The target is the plasmid maintenance system killer protein from Bacilli, or possibly one domain of it.

Target sequence: MKIYSTTKLLKILRSKELMNKRFGSKRGTLIQRRITEFKAADTLEDIKHLPPQRLHKLTGNRANEFAVNVNENYRIVFYALDVNDEITVNKHKAVSVYIKEVVDYHEA

Starting nanobody, numbered sequentially along the chain: QVQLQESGGGLVQAGGSLRLSCATSTHISSLKILAWFRQAPGKEREFVAVLLTTLNITDYANSVKNRFTISRDNAKNTVYLQMNSLKPEDTAVYYCAASKRIVNYTDGNNFENWGQGTQVTVSS

Structure prediction before any mutation:
């Protein structure tokens, strides 16, 4: 899948040095693993709801958003997009992602 | 083809403000991205600001963050760039760009539609 984000977050995600500075070496490695899994997937259906990824849809005012776990404390929050670059909650239609944030579960 | 037309450029003293407009020939909701770029003499075109229409997300180059604001008026098919606290280094031709697809918006080569540009000159 194609991965989009803000200029700030993309700069961090594309640099091992910036990733390690922002998130630490261990957490940065886990974040990069999730990014590699997104890049390798054809659709969001290829990302598992089971550990370690624990793909899930958010609720309430965030009902159009998904998350995957990085570890017990951190997650990647994103929009899933279809072939027309429209927001979808349907995993088999989702062919790209817009990463909103990488956050602590307790601070997000 | 989407037609884009910038207006509102001019000469302003440092510390001043200008508002640029980009009129589109189509409804803004039919475009996924509208962006502002600028090009100073002898420099490459650089990203300034972006609006992702359906996601309702804005983003800015670090050099203009907290000074510039992108906004829209859907009824007028117009996107705005409010430029505050202008500096001589903001002197450039400002371009509006649009895409019907979500793209990596800091690379101007990813945009299929461009306006003609409007000159902004900031005097010290």
């Amino acid at each position: 899948m194609k991965i989009y984000s803000t200029t700030k977050l993309l700069k961090i995600l594309r640099s091992k040095e910036l990733m390690n500075k922002r998130f630490g070496s261990k957490r940065g490695t886990l974040i990069q693993r999730r990014i590699t899994e997104f890049k390798a997937a054809d659709t969001l259906e290829d990302i598992k709801h089971l550990p370690p990824q624990r793909l899930h849809k958010l609720t309430g005012n965030r009902a159009n958003e998904f998350a995957v776990n990085v570890n017990e404390n951190y997650r990647i929050v994103f929009y899933a997009l279809d072939v027309n670059d429209e927001i979808t909650v349907n995993k088999h239609k989702a062919v790209s992602v817009y990463i909103k944030e990488v956050v602590d579960y307790h601070e997000a | 083809q989407v037609q884009l037309q910038e207006s509102g450029g001019g000469l302003v003293q440092a510390g001043g403000s200008l508002r640029l407009s980009c009129a589109t020939s189509t409804h803004i909701s039919s475009l996924k991205i509208l962006a502002w770029f600028r090009q100073a003499p002898g420099k490459e075109r650089e990203f300034v600001a972006v609006l992702l229409t359906t996601l309702n997300i804005t983003d800015y180059a670090n050099s203009v963050k907290n000074r510039f604001t992108i906004s829209r008026d859907n009824a007028k098919n117009t996107v705005y760039l409010q430029m505050n606290s202008l500096k001589p280094e903001d002197t450039a031709v400002y371009y509006c760009a649009a895409s019907k697809r979500i793209v990596n918006y800091t690379d101007g080569n990813n945009f299929e539609n461009w306006g003609q540009g409007t000159q902004v000159t900031v005097s010290s």

All structures and binding effects described here are computational predictions, not experimental measurements.

The first variant carries T54Q in the binder's CDR2, where threonine only grazes the target's loop residues D85, E86 and I87. With this swap, the binder is predicted to bind about as strongly as before. The longer glutamine forms a hydrogen bond with E86, and the binder's Y105 gains one to the backbone of target T7. Polar groups must give up water to pair with each other, which may explain the lack of net benefit. The starting design remains the parent sequence.

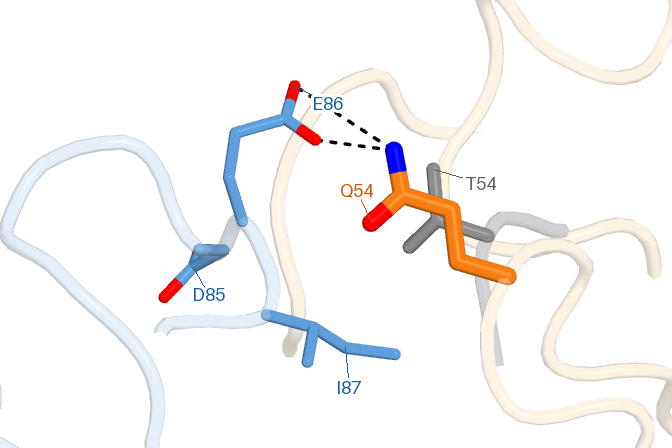
T54Q beside target D85, E86 and I87, with the old side chain in gray, the new one in orange and the target's residues in blue. Dashes in these pictures mark polar contacts in a single prediction; a bond that most other predictions lack is treated as absent in the text.

I102F changes a CDR3 residue that lies against the target's Y4 and D85 and hydrogen-bonds to both through its own backbone. Applied to this binder, the swap yields a much looser predicted binder. The complex can no longer be modelled reliably, so the new contacts are unknown. A rigid ring may not fit where isoleucine does, and could push the backbone away from its partners.

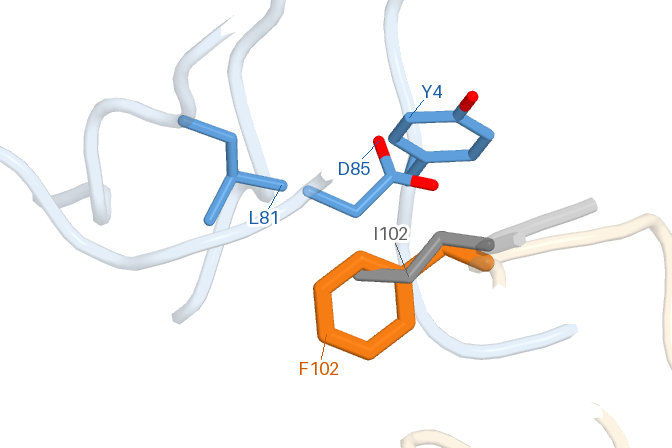
I102F with target Y4, L81 and D85.

I102K places a flexible, positively charged chain at the same position, beside the target's Y4 and acidic D85. If this swap is made, predicted binding is far poorer, and the binder has no dependable placement. The nearby acid evidently does not make this a good site for lysine. Taken with phenylalanine, the result suggests that the compact, branched, nonpolar shape of isoleucine matters, and I102 stays.

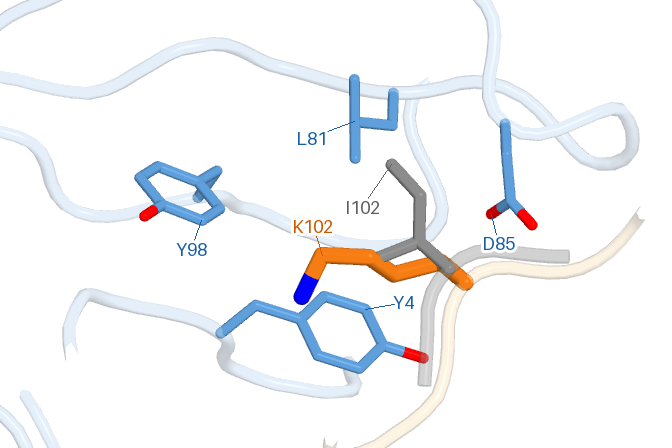
I102K laid onto the parent's pose, with target Y4, L81, D85 and Y98.

L55F enlarges a CDR2 leucine that rests on a hydrophobic patch formed by the target's Y79, I87 and Y98. In the model, the binder now appears to bind less tightly. Phenylalanine keeps those partners and also reaches target L81, while binder T54 settles against I87 and binder Y105 bonds to the backbone of target T7. The added contacts do not explain the decline, though a flat ring may match the patch less well than leucine does.

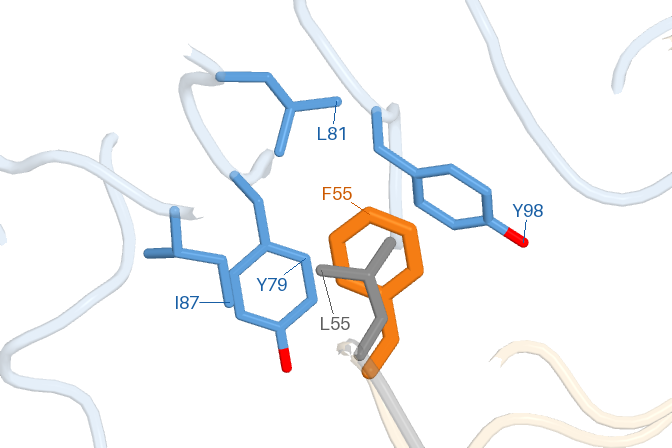
L55F with target Y79, L81, I87 and Y98.

K32S shortens a CDR1 lysine that runs alongside the target's D85 and forms a salt bridge with E86. Edited this way, the binder is expected to bind far less strongly. No trustworthy arrangement of the complex emerges. Serine is polar, but it has neither the reach nor the charge of lysine, and it probably leaves this acidic loop without an important partner.

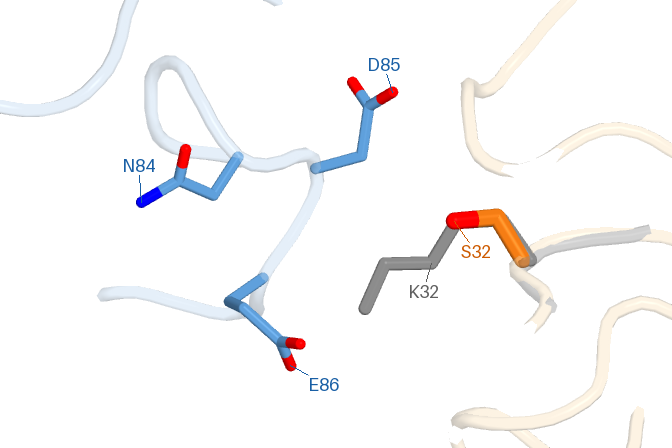
K32S laid onto the parent's pose, with target N84, D85 and E86.

N104Q lengthens a CDR3 asparagine that just brushes L10 on the target's helix. The swap yields a binder predicted to be roughly equivalent to the parent. Glutamine reaches the backbone of target I3 and forms a hydrogen bond, and the bond from binder Y105 to the backbone of target T7 appears again. As at position 54, extra polar contacts seem to bring little on their own, and the parent is unchanged.

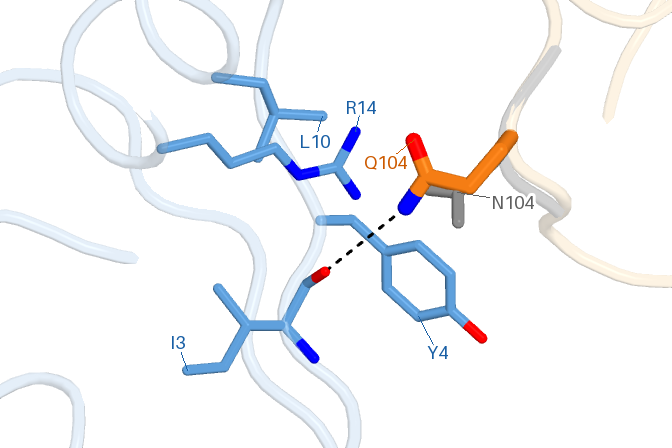
N104Q with target I3, Y4, L10 and R14.

D59Q replaces a CDR2 aspartate that sits against the target's T6 and hydrogen-bonds to both the backbone and the side chain of T7. If it is made, binding is expected to be much poorer, and the model leaves the binder's position uncertain. A short carboxylate is well suited to accepting bonds from a backbone NH and a neighboring hydroxyl where a loop runs into a helix. Glutamine, longer and neutral, probably cannot reproduce that geometry.

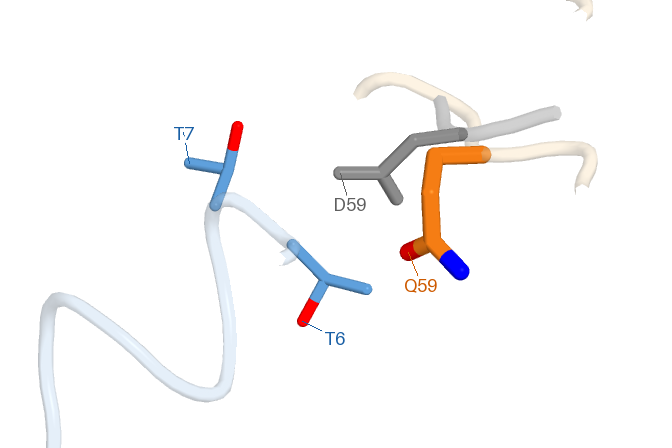
D59Q with target T6 and T7.

T106R puts a long, charged side chain in place of a CDR3 threonine that presses against the target's T7. With it, the binder appears to bind far less tightly in the prediction, which offers no reliable contacts to inspect. Crowding is a plausible cause, since the threonine is already close to the helix. The positive charge of target R14, on the same helix, may also work against arginine.

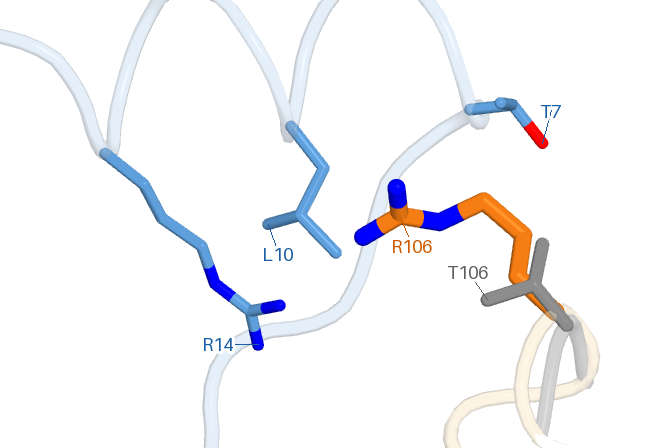
T106R with target T7, L10 and R14.

L55S trades the leucine on the target's Y79, I87 and Y98 for a small polar residue. After this swap, the binder is predicted to bind much less strongly and does not settle into a credible pose. Serine would leave most of the hydrophobic patch uncovered and offer a hydroxyl where the surface probably needs a nonpolar partner.

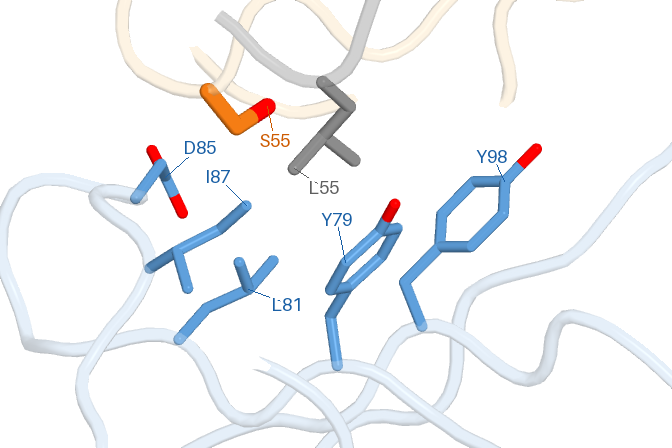
L55S with target Y79, L81, D85, I87 and Y98.

L55W brings the largest aromatic side chain to that same patch. It yields a far looser binder in the computation, with no well-defined complex. Hydrophobicity alone therefore seems insufficient. Serine is likely too small and polar, phenylalanine somewhat too bulky and tryptophan much too bulky, so the parent keeps its leucine.

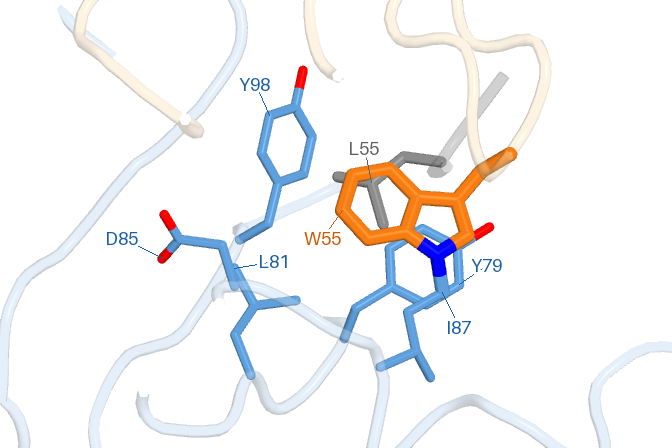
L55W with target Y79, L81, D85, I87 and Y98.

K32L exchanges the lysine that contacts the target's D85 and pairs with E86 for an uncharged, aliphatic residue. If this swap is made, modelled binding is much poorer, and the binder's placement becomes unreliable. Leucine could imitate part of the lysine's hydrocarbon stem but cannot form a salt bridge. Since serine fares similarly, the missing feature is probably a positive charge held far enough out to meet E86.

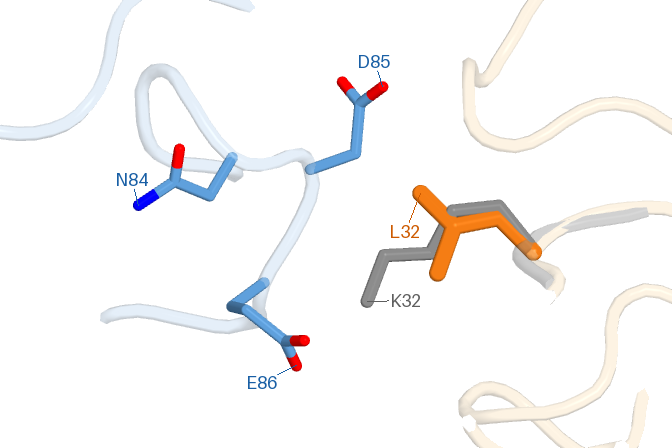
K32L laid onto the parent's pose, with target N84, D85 and E86.

R101K changes a CDR3 arginine that makes only glancing contact with the target's D85. With lysine here, the binder appears to bind less tightly in the model. The new side chain skims target V83 and D85, and binder D59 adds a close contact with target T7, none of which accounts for the loss. Charge is conserved, so the difference may lie in arginine's longer reach and its ability to donate hydrogen bonds in several directions. R101 is retained.

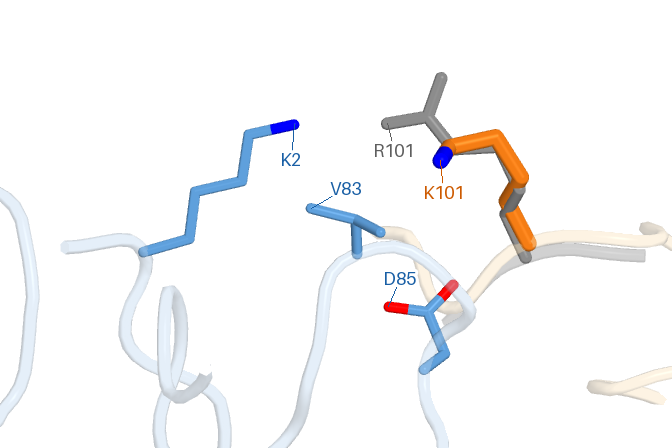
R101K with target K2, V83 and D85.

Y105R replaces a CDR3 tyrosine that hydrogen-bonds to the backbone of the target's S5 and leans on T7. So edited, the binder is predicted to bind far less strongly, and no convincing complex forms in the model. Arginine can also donate hydrogen bonds, but it is charged and flexible. It probably cannot stand in for a rigid ring that both covers T7 and holds a hydroxyl in position.

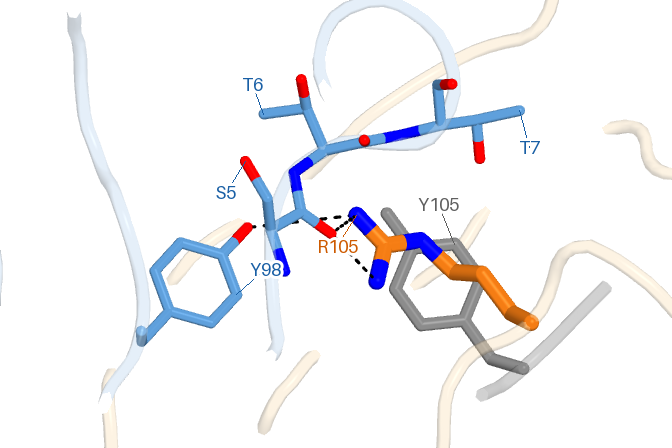
Y105R with target S5, T6, T7 and Y98.

T106S removes a methyl group from the binder's threonine that presses against target T7. This swap yields a tighter predicted binder. Serine itself scarcely meets T7, but the binder's framework residue F47 now rests against it. Trimming the side chain may relieve crowding and let the helix sit more comfortably, a reading that also fits the large predicted loss with arginine. The T106S variant becomes the parent sequence.

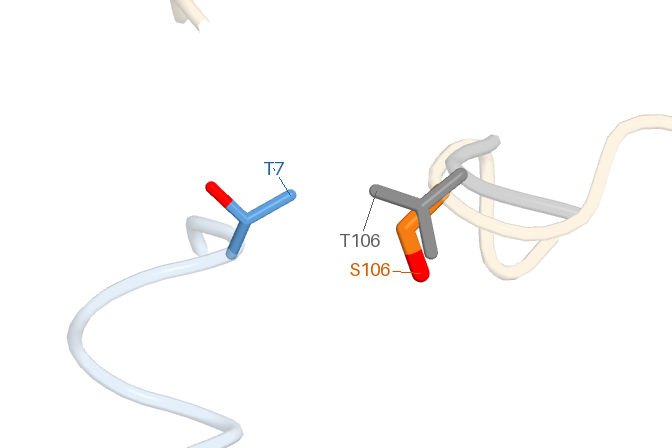
T106S with target T7.

I57V, made on this new parent, shortens a CDR2 isoleucine that contacts the target's strand residues Y79 and Y98. If it is made, binding is expected to be comparable. Valine keeps the contact with Y98 and gives up the one with Y79. That loss seems to cost little, perhaps because binder L55 also covers Y79. The swap is not carried forward.

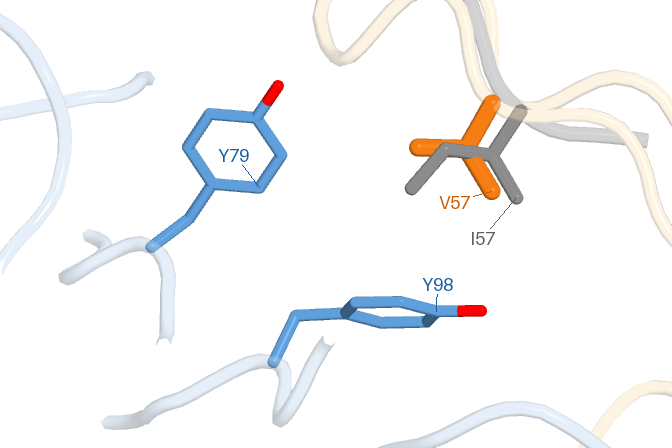
I57V with target Y79 and Y98.

K32L is next applied with S106 in place, again replacing the lysine that lies along target D85 and pairs with E86. The binder appears to bind far less tightly than its parent in the prediction, and once more lacks a dependable pose. The gain near the target's helix evidently does not compensate for removing the charged partner of the acidic loop.

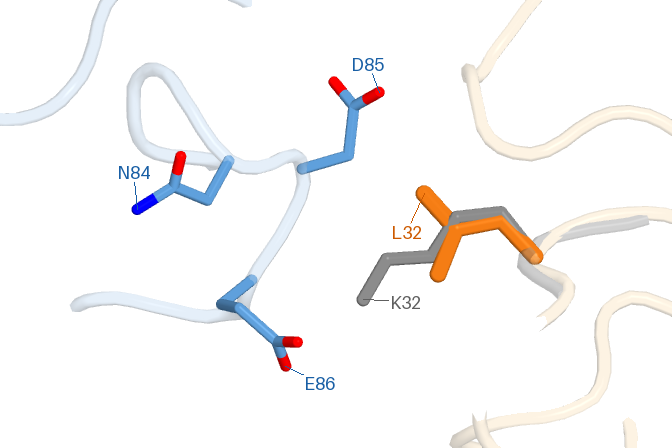
K32L laid onto the pose of the T106S parent, with target N84, D85 and E86.

L55F is likewise made on the T106S parent, where leucine still lies on target Y79, I87 and Y98. With this swap, the binder is predicted to bind less strongly. The ring again adds target L81, binder T54 meets I87, and binder Y105 gains contact with T6 and a bond to the backbone of T7. Meanwhile, binder F47 leaves T7, I57 leaves Y79, and D59 loses its bond to the T7 side chain. The larger ring seems to shift the binder, gaining contacts locally while disturbing others. Leucine stays.

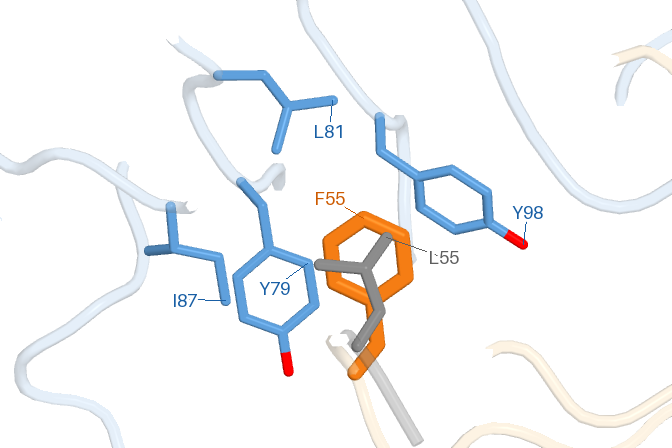
L55F on the T106S parent, with target Y79, L81, I87 and Y98.

N104Y alters the CDR3 asparagine that, in this parent, lightly touches the target's I3, Y4, L10 and R14. The swap yields a binder predicted to be tighter. Tyrosine hydrogen-bonds to the backbone of I3 and nestles against I3, Y4 and L10, between the target's first strand and its helix. Glutamine also bonded to that backbone, in the earlier parent, without a predicted gain, so the benefit probably comes from the ring covering nonpolar surface. The swap is kept.

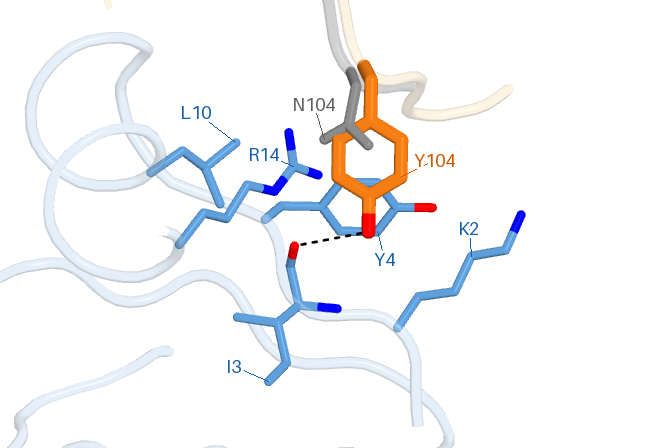
N104Y with target K2, I3, Y4, L10 and R14.

The best design overall combines T106S and N104Y. It is predicted to bind far better than the starting nanobody, and its interface is modelled with confidence. In this complex, the unchanged binder R101 forms a salt bridge with target D85 and a hydrogen bond to the backbone of V83, which may help explain the earlier preference for arginine.

Final sequence: QVQLQESGGGLVQAGGSLRLSCATSTHISSLKILAWFRQAPGKEREFVAVLLTTLNITDYANSVKNRFTISRDNAKNTVYLQMNSLKPEDTAVYYCAASKRIVYYSDGNNFENWGQGTQVTVSS

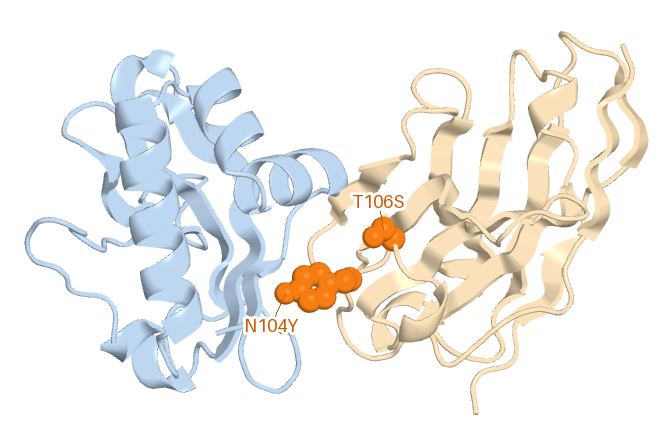
The whole final complex, with the target in pale blue, the binder in pale orange and the side chains changed by N104Y and T106S as orange spheres.

For this target, the predictions favor positive charge facing the acidic D85 and E86 loop, supplied by the binder's K32 and R101. On the hydrophobic patch of target Y79, I87 and Y98, they favor medium-sized aliphatic side chains: leucine at binder position 55, isoleucine or valine at 57, and the untested L52 alongside. Binder position 102 is best served by isoleucine, with its backbone bonded to target Y4 and D85. Around target S5, T6 and T7, the preferred binder residues are aspartate at 59, tyrosine at 105 and a small serine at 106. Binder position 104 has room for a tyrosine that covers target I3, Y4 and L10.

The predictions argue against neutral residues at binder position 32, lysine at 101, aromatic rings at 55 or 102, serine at 55, glutamine at 59, and long cationic chains at 102, 105 or 106. Extra hydrogen bonds from glutamine at 54 or 104 bring no clear predicted benefit. What the models favor is a close match of size and charge, with bulk added only where the target leaves space for it.